How does a protein grip a site where oily side chains lie alongside histidines, acids and bases? Covering the nonpolar groups usually pays, but every polar group stripped of water needs a new partner. The globin of the river lamprey, Lampetra fluviatilis, poses this problem to a nanobody.

Target sequence: PIVDSGSVAPLSAAEKTKIRSAWAPVYSNYETSGVDILVKFFTSTPAAQEFFPKFKGMTSADQLKKSADVRWHAERIINAVNDAVASMDDTEKMSMKLRDLSGKHAKSFQVDPQYFKVLAAVIADTVAAGDAGFEKLMSMICILLRSAY

Starting nanobody: QVQLVESGGGLVQPGGSLRLSCAASGFDISNYGMNWVRQPPGKGLEWVSGIGMKSEDITYADSVEGRFTIIRDNDKKMVYLQMTSLKTEDTAVYYCAKDVATFFADEELDGIEYSEGQGTQVTVSS

This is the structural model for those sequences.
Amino acid sequence: PIVDSGSVAPLSAAEKTKIRSAWAPVYSNYETSGVDILVKFFTSTPAAQEFFPKFKGMTSADQLKKSADVRWHAERIINAVNDAVASMDDTEKMSMKLRDLSGKHAKSFQVDPQYFKVLAAVIADTVAAGDAGFEKLMSMICILLRSAY
Amino acid sequence: QVQLVESGGGLVQPGGSLRLSCAASGFDISNYGMNWVRQPPGKGLEWVSGIGMKSEDITYADSVEGRFTIIRDNDKKMVYLQMTSLKTEDTAVYYCAKDVATFFADEELDGIEYSEGQGTQVTVSS
């Protein structure tokens, strides 16, 4: 399970290898993968869509998939996860970037931080359903994203 | 060291055209959306246009749609802004900017990262 409080054990070398293998095809197919993640997020948790005024009125998967704004934001999410994957061997760098992002989210959004965990669960299910190492990475991200709240 | 260097500005009459260039170094621009923003005299920054990682997802501010075209060339590490039918209201310093990797961003300016570049001045004057 993905957690957003407390601490998690460091990723092992084996966990990092498996994460990279699972993530690589998702990132190389980012256009499809990213939009699928956002479509799942919004269809499973419609309240989350309220934090994206540009997506107002898009009530179906087809509307979301056709939107350049949705595709563009999906790229931002995919790159945020990719930055974390690329930084798995440098947890100070990962932490610094995610704490900075946490500050910007807290200052610019009135987002209930519970939605970070909901989004993380959708990402984990899409990338590596049931993989404990990937869930650990997502937990690290969620904990750091809540740090400025 | 992320660097974005803007050029191509100048003085032009209303109705004229200019093409701005942005040379990127220190990062792989193919992995990021790219944007143009501008700062009119005595005003804050305004977002002008953005283009997704692979040139298919393009958006414009209402005030420039139909007149400006954003173009990216990932092989040359360049972003361009082709401006036509220029108006005096387009007078500003123009900056190129990289998208920020993020989970949420509800305003265009919150989702971009500026370089420390000087920008390029566009002046539209009779």

All structures and binding effects here are computed, not measured. Numbering is sequential along each chain, and residues belong to the binder unless marked as the target's. Each mutant is made from, and compared with, the best design so far, called the incumbent.

Val100 only grazes target Arg76. Does changing Val100 to Ser enhance binding?

Result: No, predicted binding is about the same, and valine stays. Serine grazes the same arginine, suggesting that neither side chain contributes much.

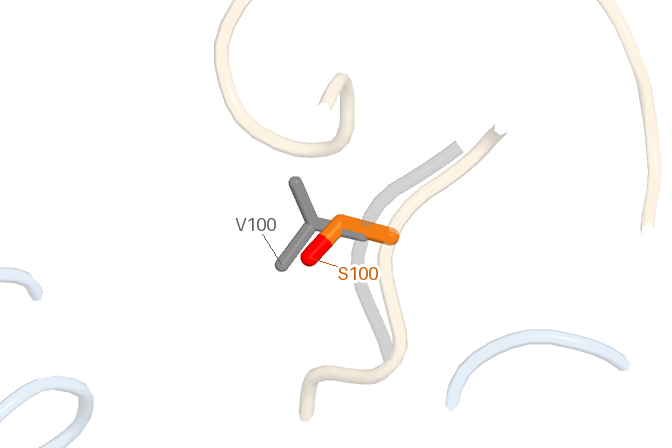
Val100 to Ser, with the old side chain gray and the new one orange; target residues, blue in close-ups, are here too distant to draw. The close-ups each come from a single predicted structure, whose polar contacts are dashed; the discussion ignores those that don't recur across predictions.

Phe103 sits among target Ala80, Val81, Leu101, Leu119, Ile141 and Leu145. Is Phe103 to His a gain or a loss?

Result: Seemingly a large loss in predicted binding, so phenylalanine stays. The mutant cannot be placed reliably on the target. A polar ring probably cannot repay the cost of shedding water in this hydrocarbon pocket.

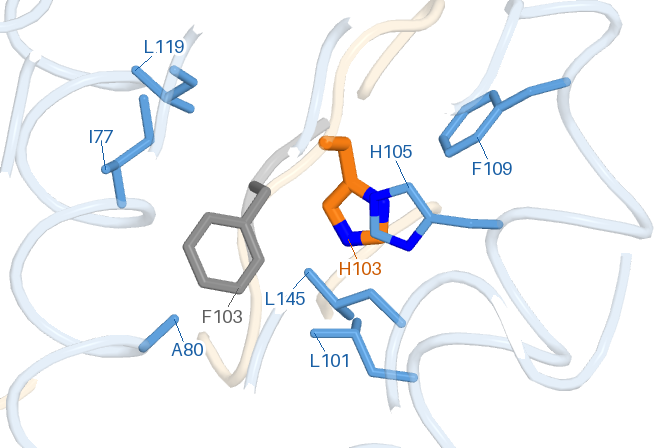
Phe103 to His, with target residues including Ala80, Leu101, Leu119 and Leu145.

Asp57 forms a salt bridge with target Arg71 but lies near target Glu75. Ala101 touches target Asn79 and Ala80, Ala105 touches target Phe109, and Gly111 skims target Arg76. Are Asp57 to Tyr, Ala101 to Pro, Ala105 to Pro and Gly111 to Gln together likely to make the binder stickier?

Result: Yes, it is predicted to be stickier, and becomes the incumbent. Tyr57 lies against target Glu31, Arg71 and Trp72, hydrogen-bonding to the first. Pro101 keeps alanine's partners, Pro105 meets target Phe51, Phe52 and His73, and Gln111 rests on target Arg76. The prolines may stiffen the long binding loop, but no single change can be credited.

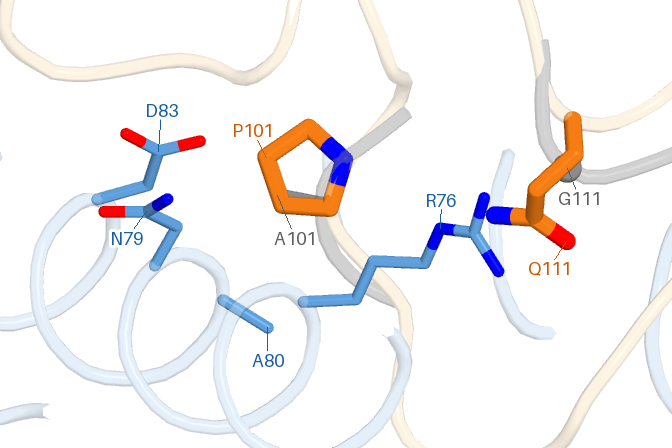
Ala101 to Pro and Gly111 to Gln, with target Arg76, Asn79, Ala80 and Asp83.

Lys54 touches target Tyr30, and Phe104 nestles among target Phe41, Phe51, Phe52, His105, Val111, Tyr115 and Phe116. Pro105 borders that cluster, while Glu108 has no steady partner. Might Lys54 to Val, Phe104 to Met, Pro105 to Ile and Glu108 to Gln together give poorer binding?

Result: Yes, poorer binding is expected, and all four are dropped. Val54 makes a backbone hydrogen bond to target Glu75, and Gln108 touches target Lys54. Met104 loses packing against target Phe51 and His105, while Ile105 shifts to target Lys104 and His105. Thinner coverage of the aromatic cluster is a plausible cause, though the changes cannot be separated.

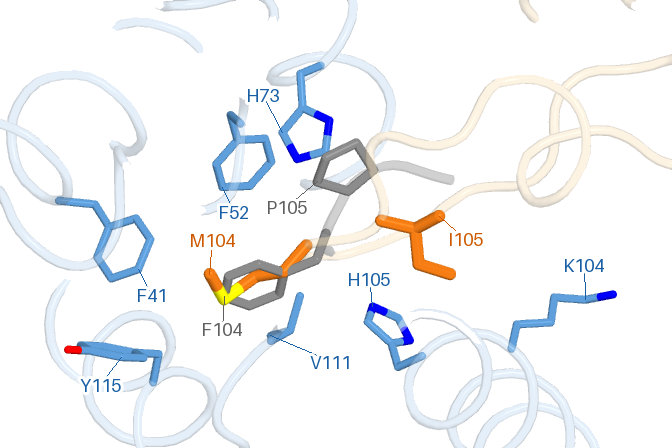
Phe104 to Met and Pro105 to Ile, with target residues including Phe41, Phe52, Lys104 and His105.

Gly52 brushes target Trp72 and Glu75. Does Gly52 to Asn weaken the interaction?

Result: No, the modelled interaction is essentially unaffected, and the incumbent stands. Asn52 contacts both residues and hydrogen-bonds to target Tyr30 and Glu75. Meanwhile Asn31 loses its bonds to target Tyr27 and Asn79, perhaps cancelling the benefit.

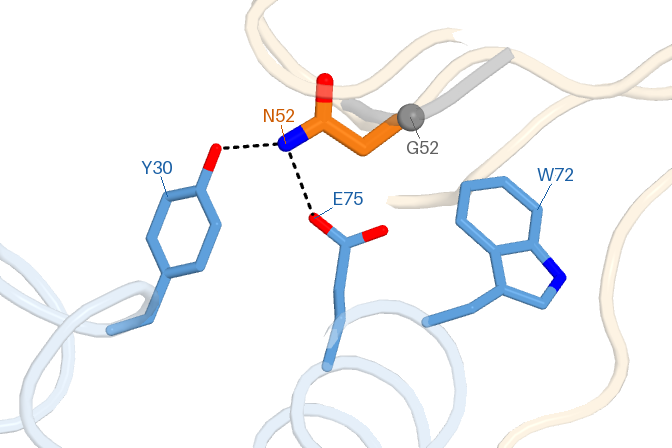
Gly52 to Asn, with target Tyr30, Trp72 and Glu75.

Gly33 makes a backbone hydrogen bond to target Glu75. True or false: Gly33 to Ile would boost affinity?

Result: False; computed affinity stays level, and glycine remains. Isoleucine leans on target Trp72 and Glu75 but gives up the hydrogen bond, apparently an even trade.

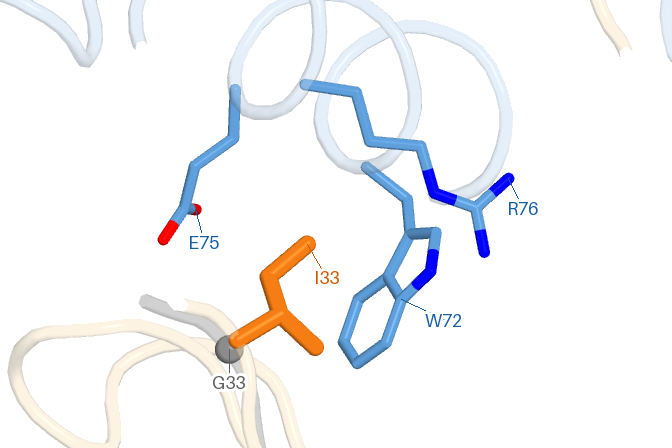
Gly33 to Ile, with target Trp72, Glu75 and Arg76.

Phe104 occupies the target's aromatic cluster and makes a backbone hydrogen bond to target His105. Does Phe104 to Ser enhance binding?

Result: No, it greatly reduces predicted binding and is discarded. Serine keeps that bond, adds another to target His73 and touches target Phe109, but no longer reaches target Phe41, Phe51, Phe52, Val111, Tyr115 or Phe116. Hydrogen bonds seem unable to replace a large nonpolar group here.

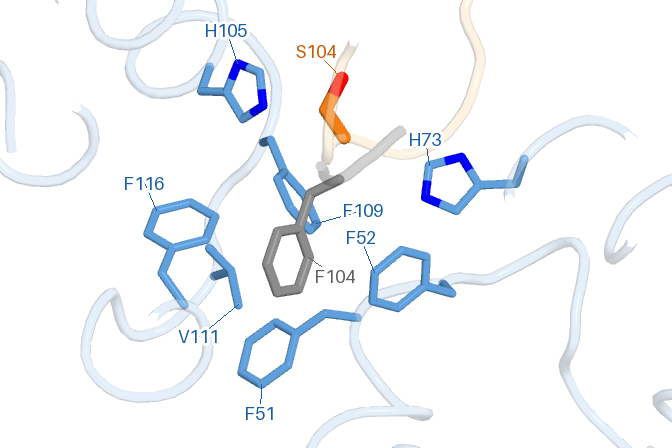
Phe104 to Ser, with target residues including Phe51, Phe52, His105 and Phe116.

Val100 lies just within reach of target Arg76 and Lys104. Is Val100 to Ala a gain or a loss?

Result: Seemingly neither; the prediction is a wash, and valine stays. Ala100 gains a backbone hydrogen bond to target Arg76, while polar contacts around Asn31 rearrange. As with serine, the side chain appears to matter little.

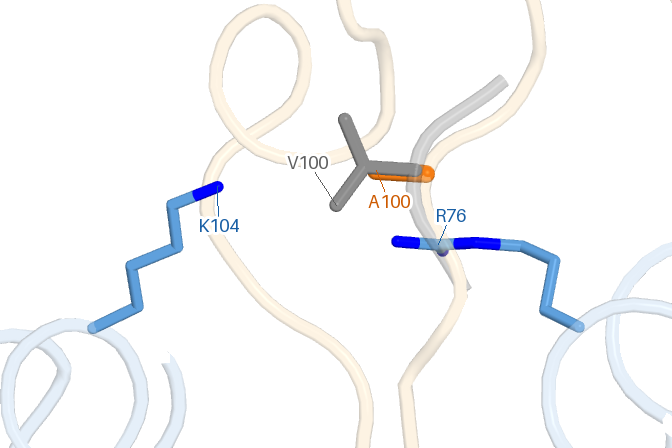
Val100 to Ala, with target Arg76 and Lys104.

Asn31 hydrogen-bonds to target Tyr27, and Tyr57 to target Glu31. Thr102 pairs its backbone with target Arg76 and Ile77, and Gln111 touches that arginine. Are Asn31 to Arg, Tyr57 to Asp, Thr102 to Val and Gln111 to Phe together likely to make the binder stickier?

Result: No, predicted binding hardly moves, and none is kept. Arg31 loses the hydrogen bond to target Tyr27, and Asp57 restores the salt bridge to target Arg71. Val102 exchanges one backbone bond for contact with target Leu101, and Phe111 adds target His73. Gains and losses may offset one another.

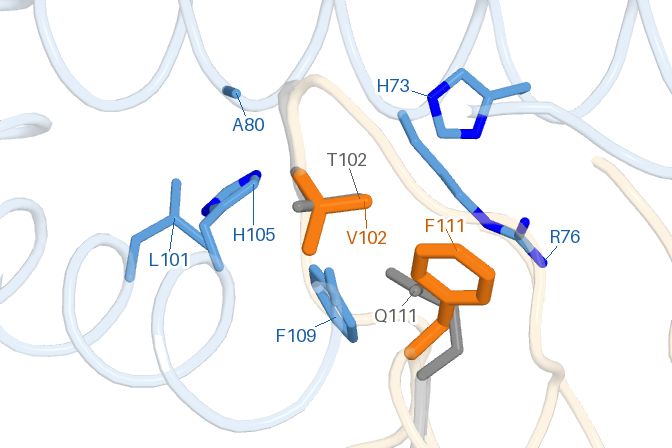
Thr102 to Val and Gln111 to Phe, with target residues including His73, Arg76 and Leu101.

Asp110 makes glancing contact with target Lys104 and Ser108. Might the Asp110 to Ala mutant bind more poorly?

Result: No; binding is expected to be similar, and aspartate stays. Alanine merely skims target His105 and Ser108, so the charge seems dispensable in this design.

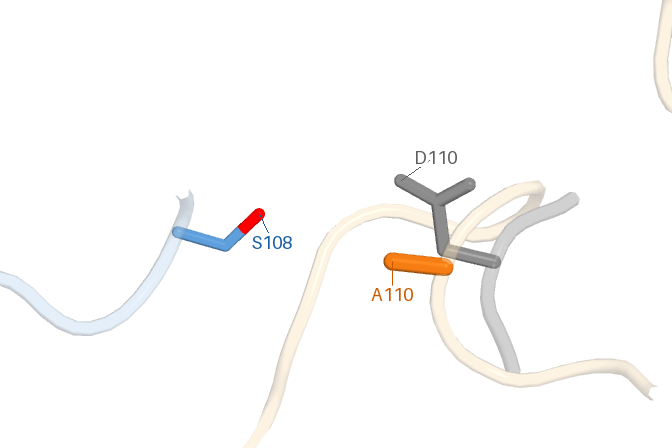
Asp110 to Ala, with target Ser108.

Asp106 sits at the fringe of target Lys104, Ser108 and Phe109. Does Asp106 to Gly weaken the interaction?

Result: No, the predicted interaction tightens, giving a new incumbent. Glycine itself only brushes target Phe109, but Val100 now presses on target Lys104, and Thr102 leaves target Arg76 for target His105 and Phe109. Glycine's backbone freedom may let the loop settle differently.

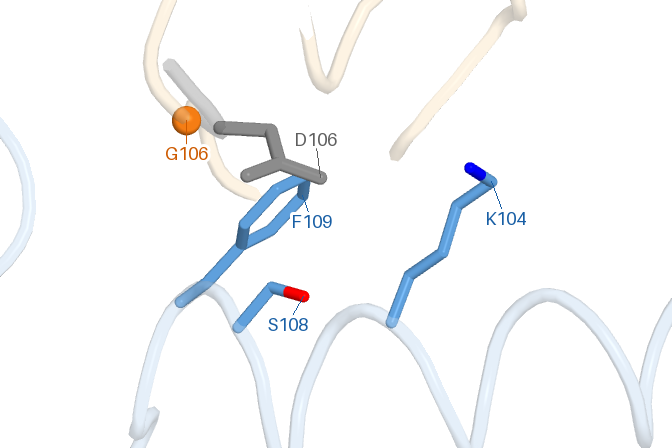
Asp106 to Gly, with target Lys104, Ser108 and Phe109.

Gln111 rests against target Arg76. True or false: Gln111 to Lys would boost affinity?

Result: False; computed affinity goes down, and glutamine stays. Lysine touches target Arg76 and Phe109, bringing two positive charges close. Elsewhere Glu108 gains a salt bridge to that arginine, while several contacts with target Tyr27 and Tyr30 disappear. Lysine's compact charge may sit awkwardly, but the contacts do not single out a cause.

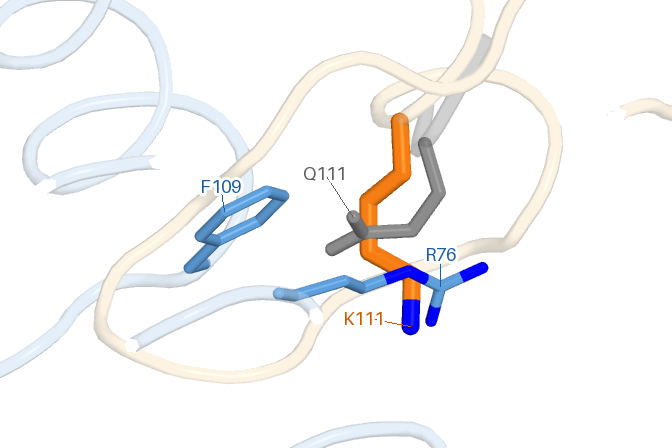
Gln111 to Lys, with target Arg76 and Phe109.

Gly52 still lies lightly against target Trp72 and Glu75. With Gly106 in place, does Gly52 to Asn enhance binding?

Result: Yes, it slightly enhances predicted binding and is carried forward. Asn52 rests on target Trp72 and hydrogen-bonds to target Glu75. This time Asn31 keeps its bonds, which may explain the small edge.

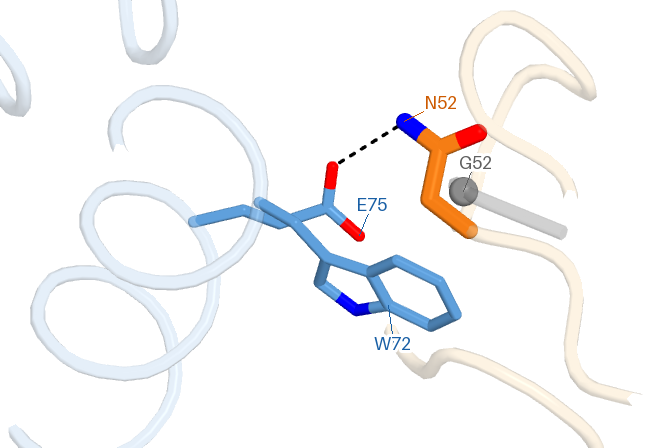
Gly52 to Asn, with target Trp72 and Glu75.

Tyr57 now touches target Ala68 and Arg71, hydrogen-bonding to the latter. Is Tyr57 to Asp alone a gain or a loss?

Result: Seemingly neither in predicted binding, so tyrosine remains. Aspartate keeps both partners and replaces the hydrogen bond with a salt bridge. Either way of engaging the arginine appears to serve.

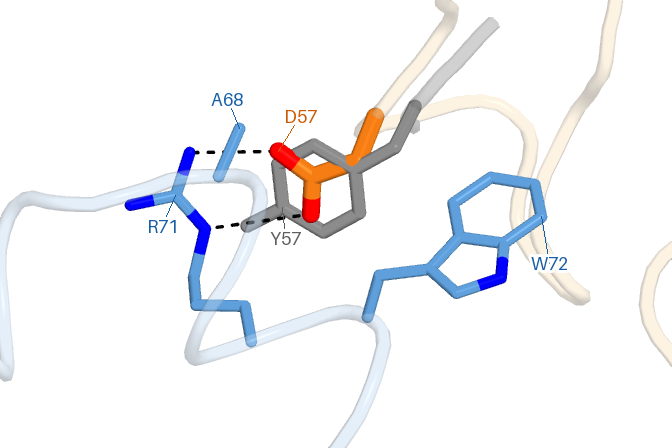
Tyr57 to Asp, with target Ala68, Arg71 and Trp72.

Tyr57 engages target Arg71, Phe103 fills the hydrocarbon pocket, Asp110 contacts target Lys104, Ser108 and Phe109, and Gln111 touches target Arg76. Might Tyr57 to Asp, Phe103 to Leu, Asp110 to Glu and Gln111 to Phe together give poorer binding?

Result: No; similar binding is expected, and the incumbent holds. Asp57 pairs with target Arg71, Glu110 retains only target Ser108, and Phe111 covers target His73 and Arg76. Leu103 reaches target Leu119, Ile123 and Leu145, suggesting that the pocket needs nonpolar bulk more than a ring, although the other changes could mask a cost.

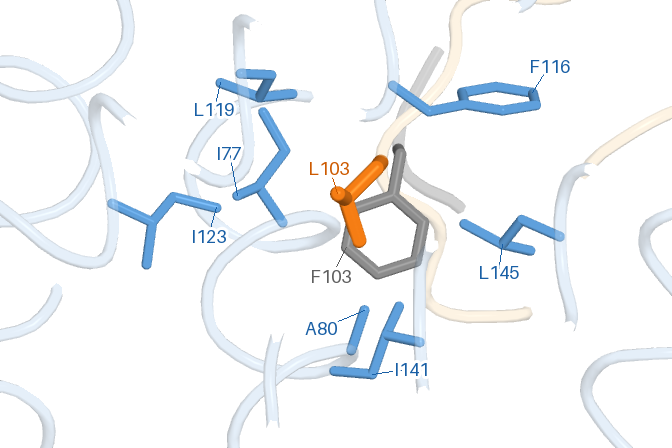
Phe103 to Leu, with target residues including Leu119, Ile123, Ile141 and Leu145.

Gln111 still has target Arg76 as its partner. Might the Gln111 to Arg mutant bind more poorly?

Result: No; predicted binding is similar, and glutamine stays. Arg111 lies against target Arg76 despite their like charges. Arginines can stack their flat, diffusely charged ends, which might explain the contrast with lysine.

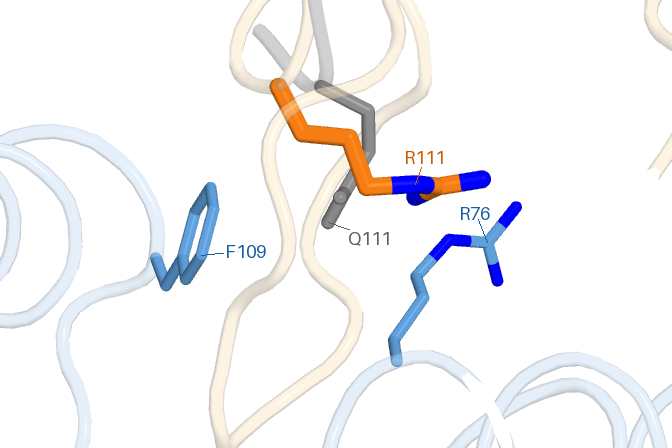
Gln111 to Arg, with target Arg76 and Phe109.

The best design carries Asn52, Tyr57, Pro101, Pro105, Gly106 and Gln111. It is predicted to bind far better than the start, with a confidently modelled interface.

Final sequence: QVQLVESGGGLVQPGGSLRLSCAASGFDISNYGMNWVRQPPGKGLEWVSGINMKSEYITYADSVEGRFTIIRDNDKKMVYLQMTSLKTEDTAVYYCAKDVPTFFPGEELDQIEYSEGQGTQVTVSS

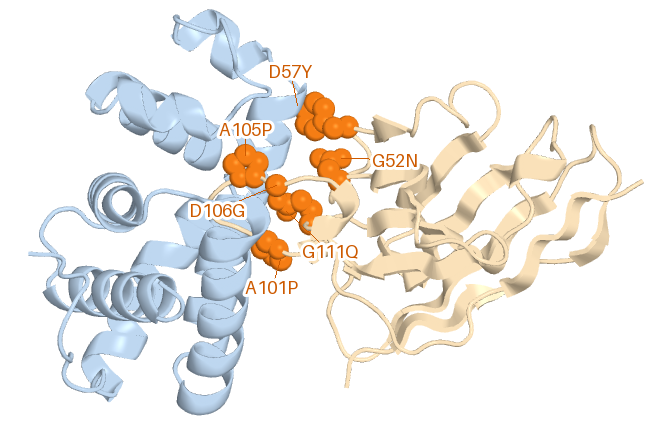
The final complex, with the target pale blue, the binder pale orange and side chains that differ from the start as orange spheres.

What does this target want? The predictions favor large nonpolar side chains at binder positions 103 and 104: phenylalanine, or possibly leucine, in the hydrocarbon pocket, and phenylalanine in the aromatic cluster. Around these anchors they favor Gly106, along with Pro101, Pro105 and Gln111, whose benefit appears only as part of a group. Asn52 adds a little beside target Glu75, depending on its background. Position 57 accepts tyrosine or aspartate against target Arg71, and positions 33, 100 and 110 tolerate the changes tried. The predictions argue against lysine at 111 and, most strongly, against replacing either anchor with a polar side chain.